Editing an antibody against NlpD

The target is the murein hydrolase activator NlpD from Mycobacteroides franklinii: MGVRIENAVGTPVLAAADGLITRAGTLASNDTVVAIQHPDGVVTQYWHVDTWVVSPSQPVKAGEQIATFGENRHADGLYFQVSRDGKPTDARAWLASHGAQLGLLEF

The starting design is an antibody Fv: VH: QVQLVESGAEVKKPGSSVKVSCKASGGTFRKSIISWVRQAPGRGLEWMGRFAFFLDTANYAQNFPGRVTITADKSTSTVYMELRSLTSDDTAVYYCARHNPYNYLDVWGQGTMVTVSS VL: AIRMTQSPSTLSASVGDRVTITCRASQTVYEFLAWYQQKPGKAPKLLIYDASNLYSGVPSRFSGSGSGTEFTLTISSLQPDDFATYYCQQEGVSVTYTFGQGTRLEIK

Predicted complex (target, then binder):
């Protein structure tokens, strides 16, 4: 499943890997999401971000800022999910395989 | 103004394959994502897959397992859809369509009729 | 894959009528749902994106609502140009797409 990541308000949220932005915006529920498509049907999702700095269809590189951590409006902080071909996958396992580039996601 | 022009109609025999092309112009093609959608006569729309130029990769619908390949040529701004092992159930109009920045299909090709006759 | 089910499959109505078409998803698609209009022999046209936003040039008599798994397209006062087939389509956040089976809107 997904994983909760907490950090100080205003801290950059960074892309976990190279990819293409597929979603960036606020829903009618006032929940916010950034989603990135990667190779092999993988999509990473960054829920509950405060400010996004990317647009749909924008390419991004691993470690590039995509958003910021916000105030704890959802008690859970940033919620990170991973899917493959539309099916949820183990986000902790995926992050572990990308750990060196993704250390900033946990701060 | 972006336009999508598809290749001409084709008549095919069962068991063969078809490759339809879709040429795009206008806009920044490096950011383009192109989907293929088909429609059998009197039937609804069926998404087949898409190609994302930035990632040089395709994603496919689950209901065409192993039968669809979507490729592209960046130098000619062209996307190709190949459907293999044709049956009469594959008789349809095949559309290419471009995703807008909100990921919805706002520009469509004219459609390519593929007829598979036994 | 996420299934999209439209109702009704066919709807007969008169000019001036208010029409509502529903779309139900087998799991949440959040607000990432579009509506398309298609006339015979033509490619589909985008009407509504993100459940409720009118696409450029679409008449204001069209409106969309819903989130999660249930969505509606409403035409507040039918015009002759509105007799067509309507499709919902989801993307979610997963880069896979599914269309509903369509709703054919016919003149009564």

The site is mostly strands, with adjoining loops. At the start, the heavy chain meets target L20, T22, Q37 and P59, while the light chain covers target L27 and W47, and both reach target R23. Antibody residues are labelled heavy or light and numbered sequentially along each chain; all others belong to the target.

Every structure here, and every verdict on whether binding rises, falls or holds, is computed rather than measured. Each variant is compared with the parent sequence, the best design up to that point.

1. Problem: What does heavy K31Y do in CDR-H1? Solution: It is predicted to stabilize the complex greatly. The lysine only grazes target S57, whereas the tyrosine rests against L20 and P59, and light F32 gains contact with W47. An aromatic ring probably suits the nonpolar leucine and proline better than a charged side chain does. This variant becomes the parent sequence.

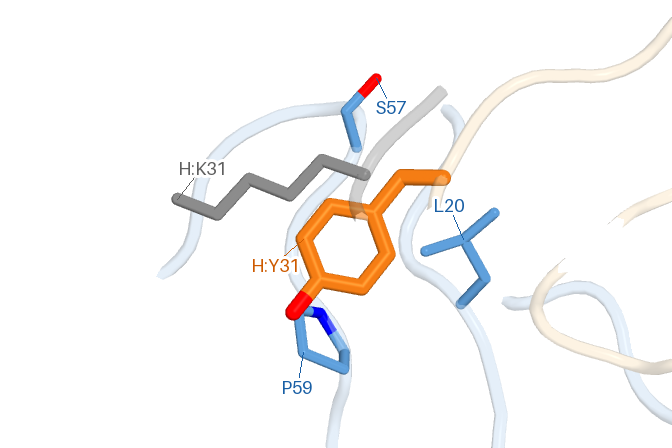
Heavy K31Y beside target L20, S57 and P59, with the old side chain gray, the new one orange and target residues blue. Here and below, any dashes link polar atoms that lie close in one sampled model; the text goes by what most predictions agree on, which may be fewer bonds.

2. Problem: What follows from combining heavy I33F with light V93N and T96V? Solution: Binding is predicted to improve. In CDR-H1, heavy I33 only brushes Q37, while the larger phenylalanine lies against L20, T22 and Q37. In CDR-L3, light N93 trades the valine's firm contact with Q45 for glancing ones, and light V96 touches D85 as the threonine does. Better filling at heavy 33 is a plausible cause, though no edit is isolated. All three are carried forward.

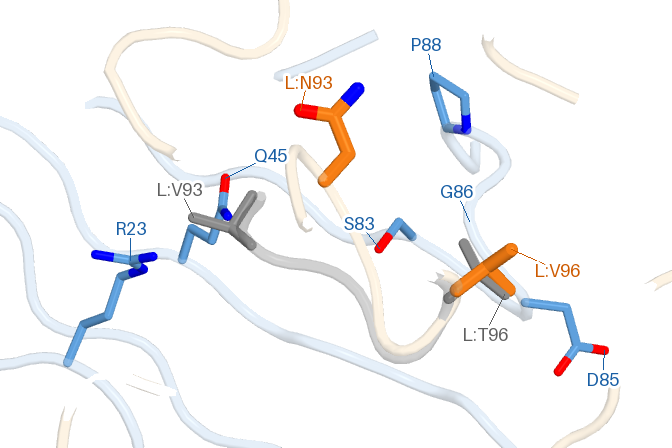
Light V93N and T96V with target R23, Q45, S83, D85, G86 and P88.

3. Problem: How does heavy P101E in CDR-H3 fare? Solution: It is predicted to leave binding about the same. Proline and glutamate both skim T22, P56 and S57, so the new charge apparently finds no partner. Light E31 loses a contact with A28, and the parent sequence stays.

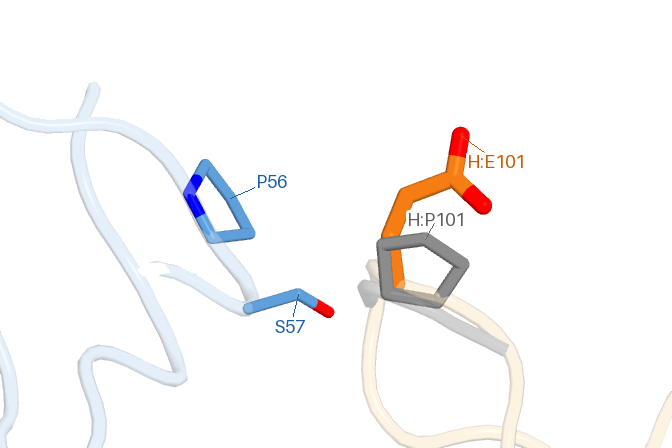
Heavy P101E near target P56 and S57.

4. Problem: What happens with heavy F33G, N59Y and Y102L together? Solution: They are predicted to destabilize the complex severely, and the variant is dropped. No reliable bound structure emerges. Glycine removes the ring that covers L20, T22 and Q37, whereas heavy N59 and Y102 have only marginal contacts to lose. The missing ring is a reasonable suspect, but the other edits may contribute.

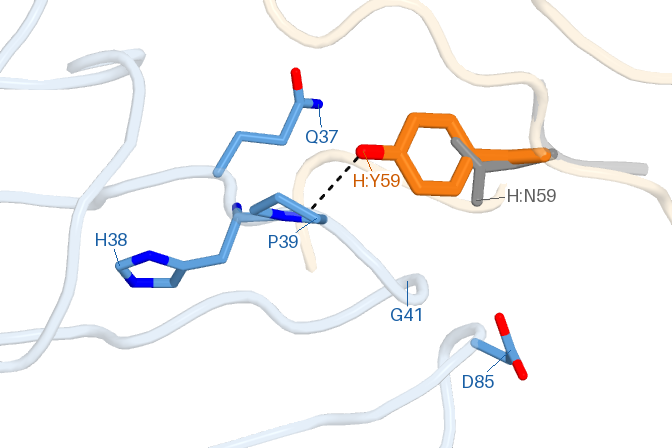
Heavy N59Y with target Q37, H38, P39, G41 and D85.

5. Problem: What is the effect of heavy F33Y, F54W and L55M? Solution: The trio is predicted to impair binding greatly and is not kept. The model cannot place this antibody with confidence. In the parent sequence, both phenylalanines touch L20, and heavy L55 in CDR-H2 meets Q37 and H38. An added hydroxyl and a larger ring may crowd this patch, although no single edit can be blamed.

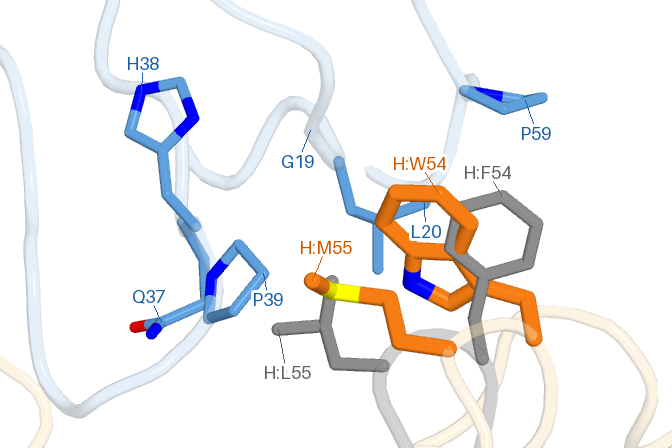
Heavy F54W and L55M around target G19, L20, Q37, H38, P39 and P59.

6. Problem: How does heavy R50K in CDR-H2 compare? Solution: It is predicted to impair binding, so arginine stays. Lysine keeps the hydrogen bond to Q37, and heavy Y31, L55 and N59 even gain contacts, so the contacts do not explain the loss. Arginine's longer reach and flat guanidinium group may fit better.

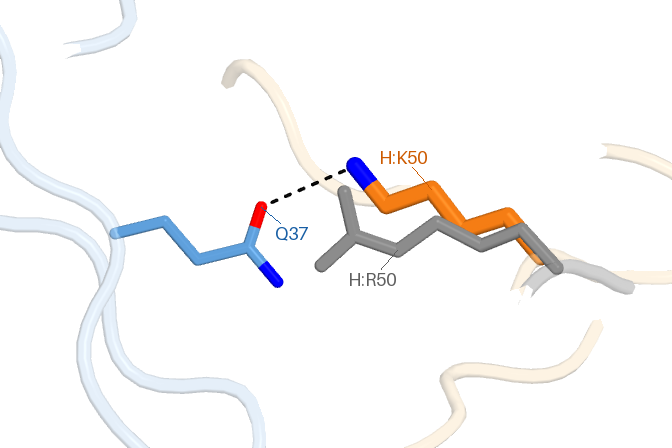
Heavy R50K beside target Q37.

7. Problem: What do light F32V and S94A do? Solution: The pair is predicted to destabilize the complex sharply and is discarded. Its binding geometry is too uncertain to read. Light F32 in CDR-L1 spans R23, L27 and W47, while light S94 has no consistent target contact. Valine is probably too small to span that surface, though the edits are not tested separately.

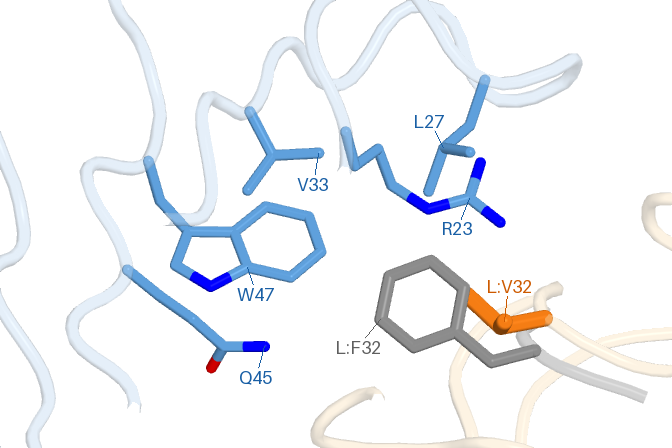
Light F32V with target R23, L27, V33, Q45 and W47.

8. Problem: What comes of heavy L55F with P101I? Solution: This variant is predicted to stabilize the complex. Heavy F55 keeps the leucine's contacts with Q37 and H38 and extends to L20 and P39, while heavy I101 remains as peripheral as proline. Heavy Y31 also gains S57 and light N93 gains Q45, though light E31 loses a contact with A28. The broader ring is the likelier contributor, but the edits come together, and both enter the parent sequence.

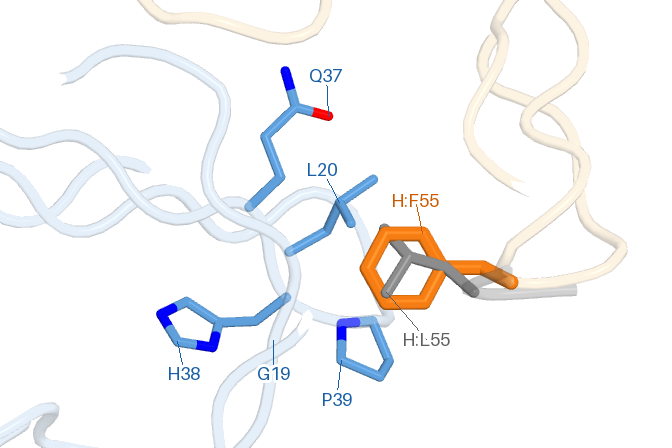
Heavy L55F with target G19, L20, Q37, H38 and P39.

9. Problem: How do heavy F55W and light D50T fare? Solution: They are predicted to impair binding and are not retained. Tryptophan keeps the phenylalanine's contacts and adds G19. In CDR-L2, however, threonine gives up the aspartate's salt bridge to R23 and merely grazes L27. The backbone of light G92 gains a hydrogen bond to R23, but heavy N103 loses its bond to T22. The lost charge pairing may outweigh the gains, leaving tryptophan's own effect unknown.

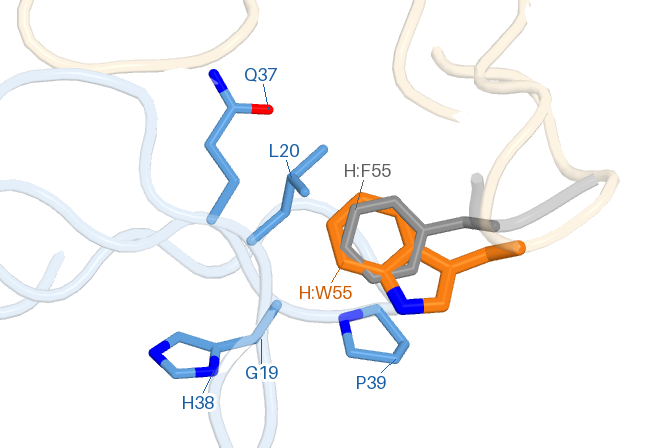
Heavy F55W with target G19, L20, Q37, H38 and P39.

10. Problem: What does light V96P do in CDR-L3? Solution: Binding is predicted to be greatly impaired, so valine stays. Proline loosens the contact with D85. New hydrogen bonds form to D85 and S83, but the light E91 salt bridge to R23 disappears, as do hydrogen bonds from light Y30 to Q81 and heavy N103 to T22. Proline's constrained backbone may reshape the loop and shift the whole interface.

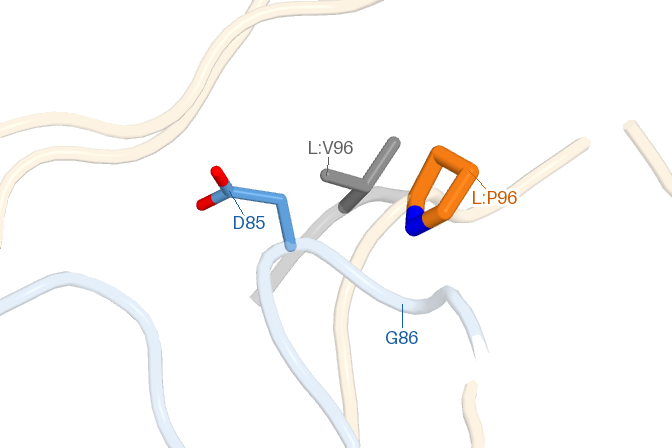
Light V96P near target D85 and G86.

11. Problem: What is the result of heavy N103L in CDR-H3? Solution: It is predicted to preserve binding at roughly the same level. Asparagine hydrogen bonds to the backbone of T22, whereas leucine simply leans against that residue. Nonpolar contact, along with small shifts in CDR-L3, may compensate for the bond. The parent sequence is unchanged.

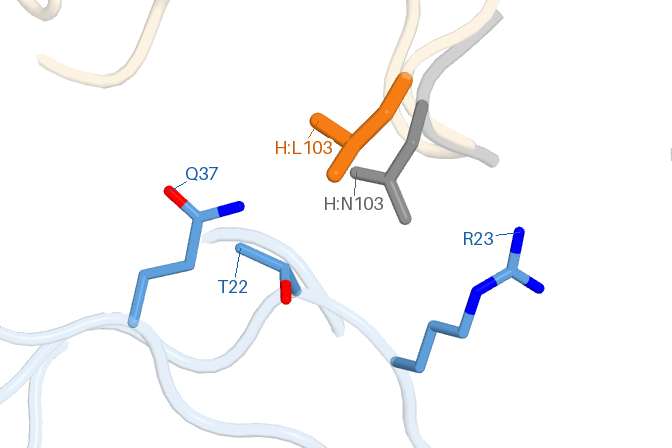
Heavy N103L with target T22, R23 and Q37.

12. Problem: How does the antibody respond to heavy F54L and F55Y? Solution: The edits are predicted to destabilize the complex greatly and are set aside. Heavy L54 retains L20 but no longer reaches P59. Heavy Y55 still touches H38 and P39, but swaps nonpolar contact with L20 and Q37 for hydrogen bonds to their backbone. This patch seems to favor nonpolar coverage, though either edit could drive the loss.

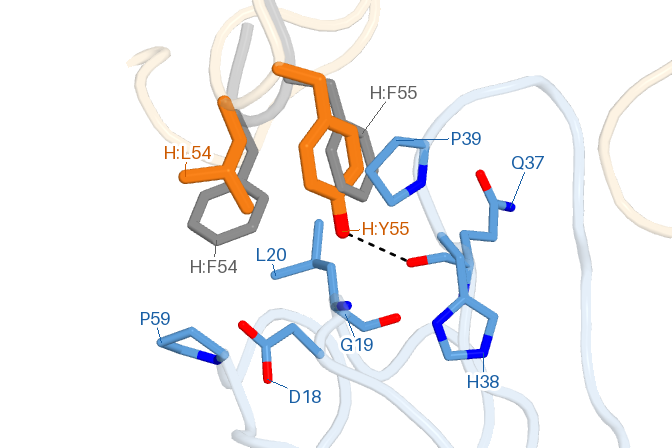
Heavy F54L and F55Y with target D18, G19, L20, Q37, H38, P39 and P59.

13. Problem: What does heavy R50K do in the current parent sequence? Solution: It is again predicted to impair binding and is dropped. The hydrogen bond to Q37 survives, so contacts still offer no explanation. The repeat suggests that charge and a hydrogen bond do not capture all that arginine provides.

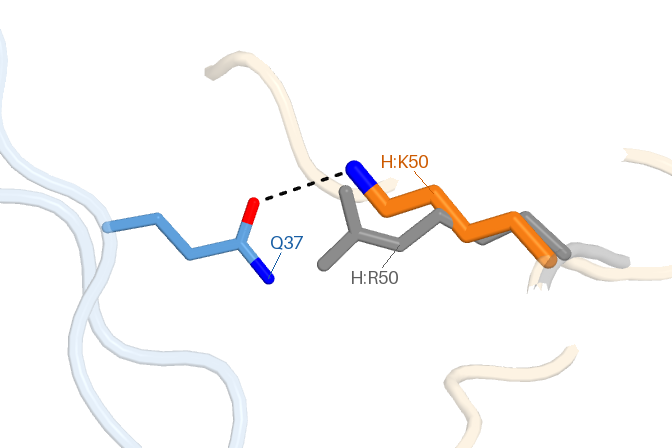
Heavy R50K next to target Q37.

14. Problem: What happens with heavy F54E in CDR-H2? Solution: A large destabilization of the complex is predicted, and phenylalanine stays. Glutamate makes only faint contact with L20 and P59, where the ring sits snugly, and heavy N103 loses its hydrogen bond to T22. A carboxylate is probably a poor match for these nonpolar side chains.

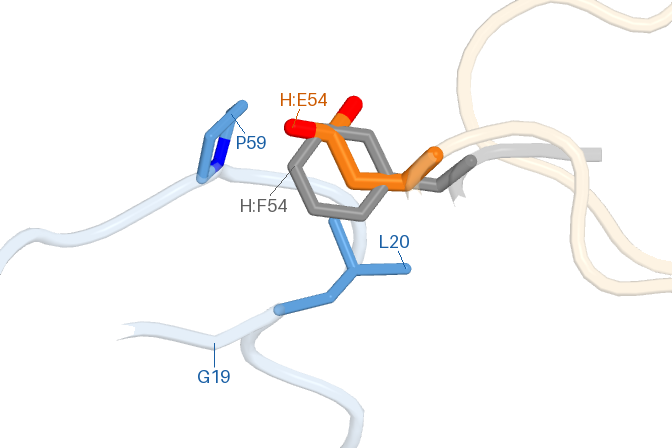
Heavy F54E with target G19, L20 and P59.

15. Problem: What do heavy R50K, heavy Y102F and light Y30W do together? Solution: They are predicted to impair binding, and none is kept. Heavy K50 still bonds to Q37, and heavy 102 stays at the fringe of R23. In CDR-L1, light W30 touches W47 and Q81 but lacks the tyrosine's hydrogen bond to Q81. Since heavy R50K is unfavorable alone, it could account for the result, leaving the other edits unresolved.

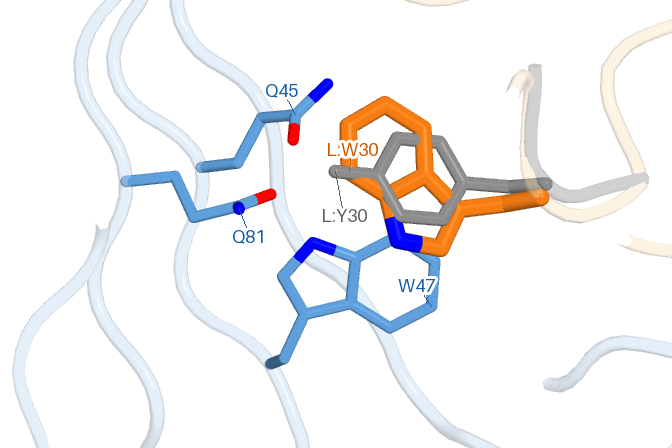
Light Y30W with target Q45, W47 and Q81.

16. Problem: What is the effect of light Y30L and E31F in CDR-L1? Solution: The pair is predicted to impair binding severely and is discarded. Light L30 keeps W47 but cannot hydrogen bond to Q81. Light F31 touches A28 and S29, but forfeits the glutamate's contact with L27 and its hydrogen bonds to the A28 and S29 backbone and the S29 side chain. This edge appears to need polar partners, though each edit's share is unknown.

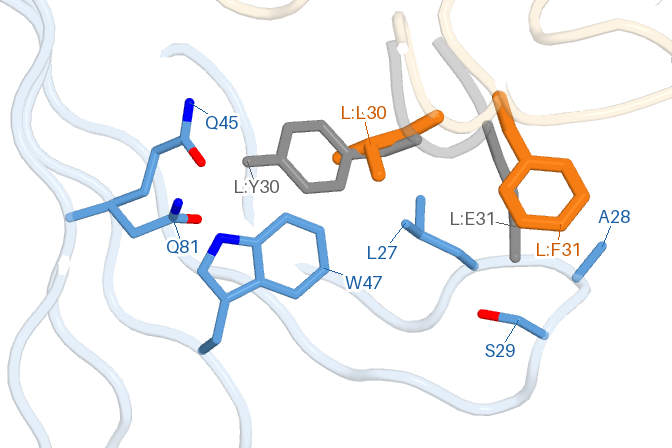
Light Y30L and E31F with target L27, A28, S29, Q45, W47 and Q81.

17. Problem: How do heavy F55Y, heavy Y104W and light Y30G fare? Solution: They are predicted to destabilize the complex greatly, so the parent sequence stands. No trustworthy arrangement of the complex is found. The edits add a hydroxyl near L20, replace the CDR-H3 tyrosine that hydrogen bonds to R23, and remove the side chain that meets W47 and Q81. Any of these could contribute.

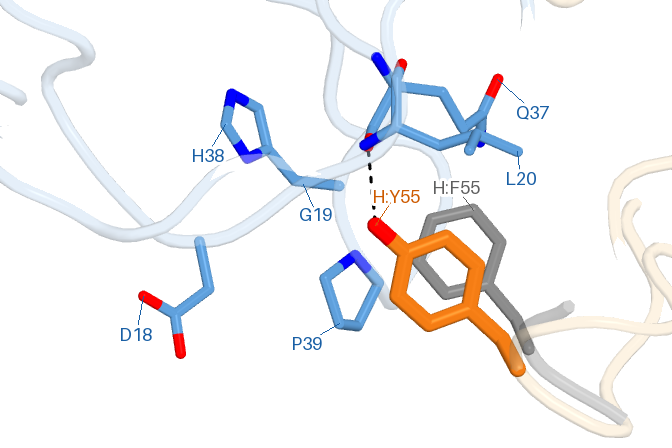
Heavy F55Y with target D18, G19, L20, Q37, H38 and P39.

The best design is variant 8, carrying heavy K31Y, I33F, L55F and P101I with light V93N and T96V. It is predicted to bind far better than the starting design, and its interface is modelled with confidence.

Its sequence is: VH: QVQLVESGAEVKKPGSSVKVSCKASGGTFRYSFISWVRQAPGRGLEWMGRFAFFFDTANYAQNFPGRVTITADKSTSTVYMELRSLTSDDTAVYYCARHNIYNYLDVWGQGTMVTVSS VL: AIRMTQSPSTLSASVGDRVTITCRASQTVYEFLAWYQQKPGKAPKLLIYDASNLYSGVPSRFSGSGSGTEFTLTISSLQPDDFATYYCQQEGNSVVYTFGQGTRLEIK

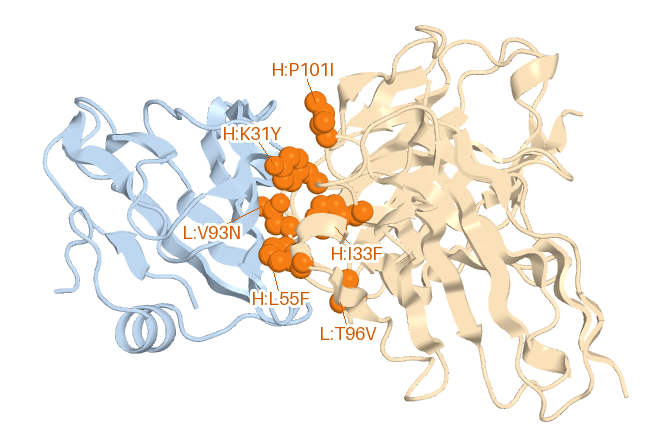
The whole final complex, with the target pale blue, the antibody pale orange and side chains that differ from the start as orange spheres.

The predictions favor a cluster of aromatic rings around target L20, reaching P59 and P39: tyrosine at heavy 31 and phenylalanine at heavy 33, 54 and 55. Target Q37 is better served by arginine than lysine at heavy 50. Around target R23, the favored design keeps acidic light D50 and E91, hydrogen bonds from heavy Y104 and light N93, and the ring of light F32, which also covers L27 and W47. At the polar edge, it keeps light Y30 for Q81 and light E31 for A28 and S29. Heavy 101 and 103 appear more tolerant.

The predictions argue most directly against glutamate at heavy 54, lysine at heavy 50 and proline at light 96. Less certainly, because the edits come in groups, they disfavor shrinking the interface rings, adding hydroxyls at heavy 33 or 55, and removing the polar partners of target R23, S29 and Q81.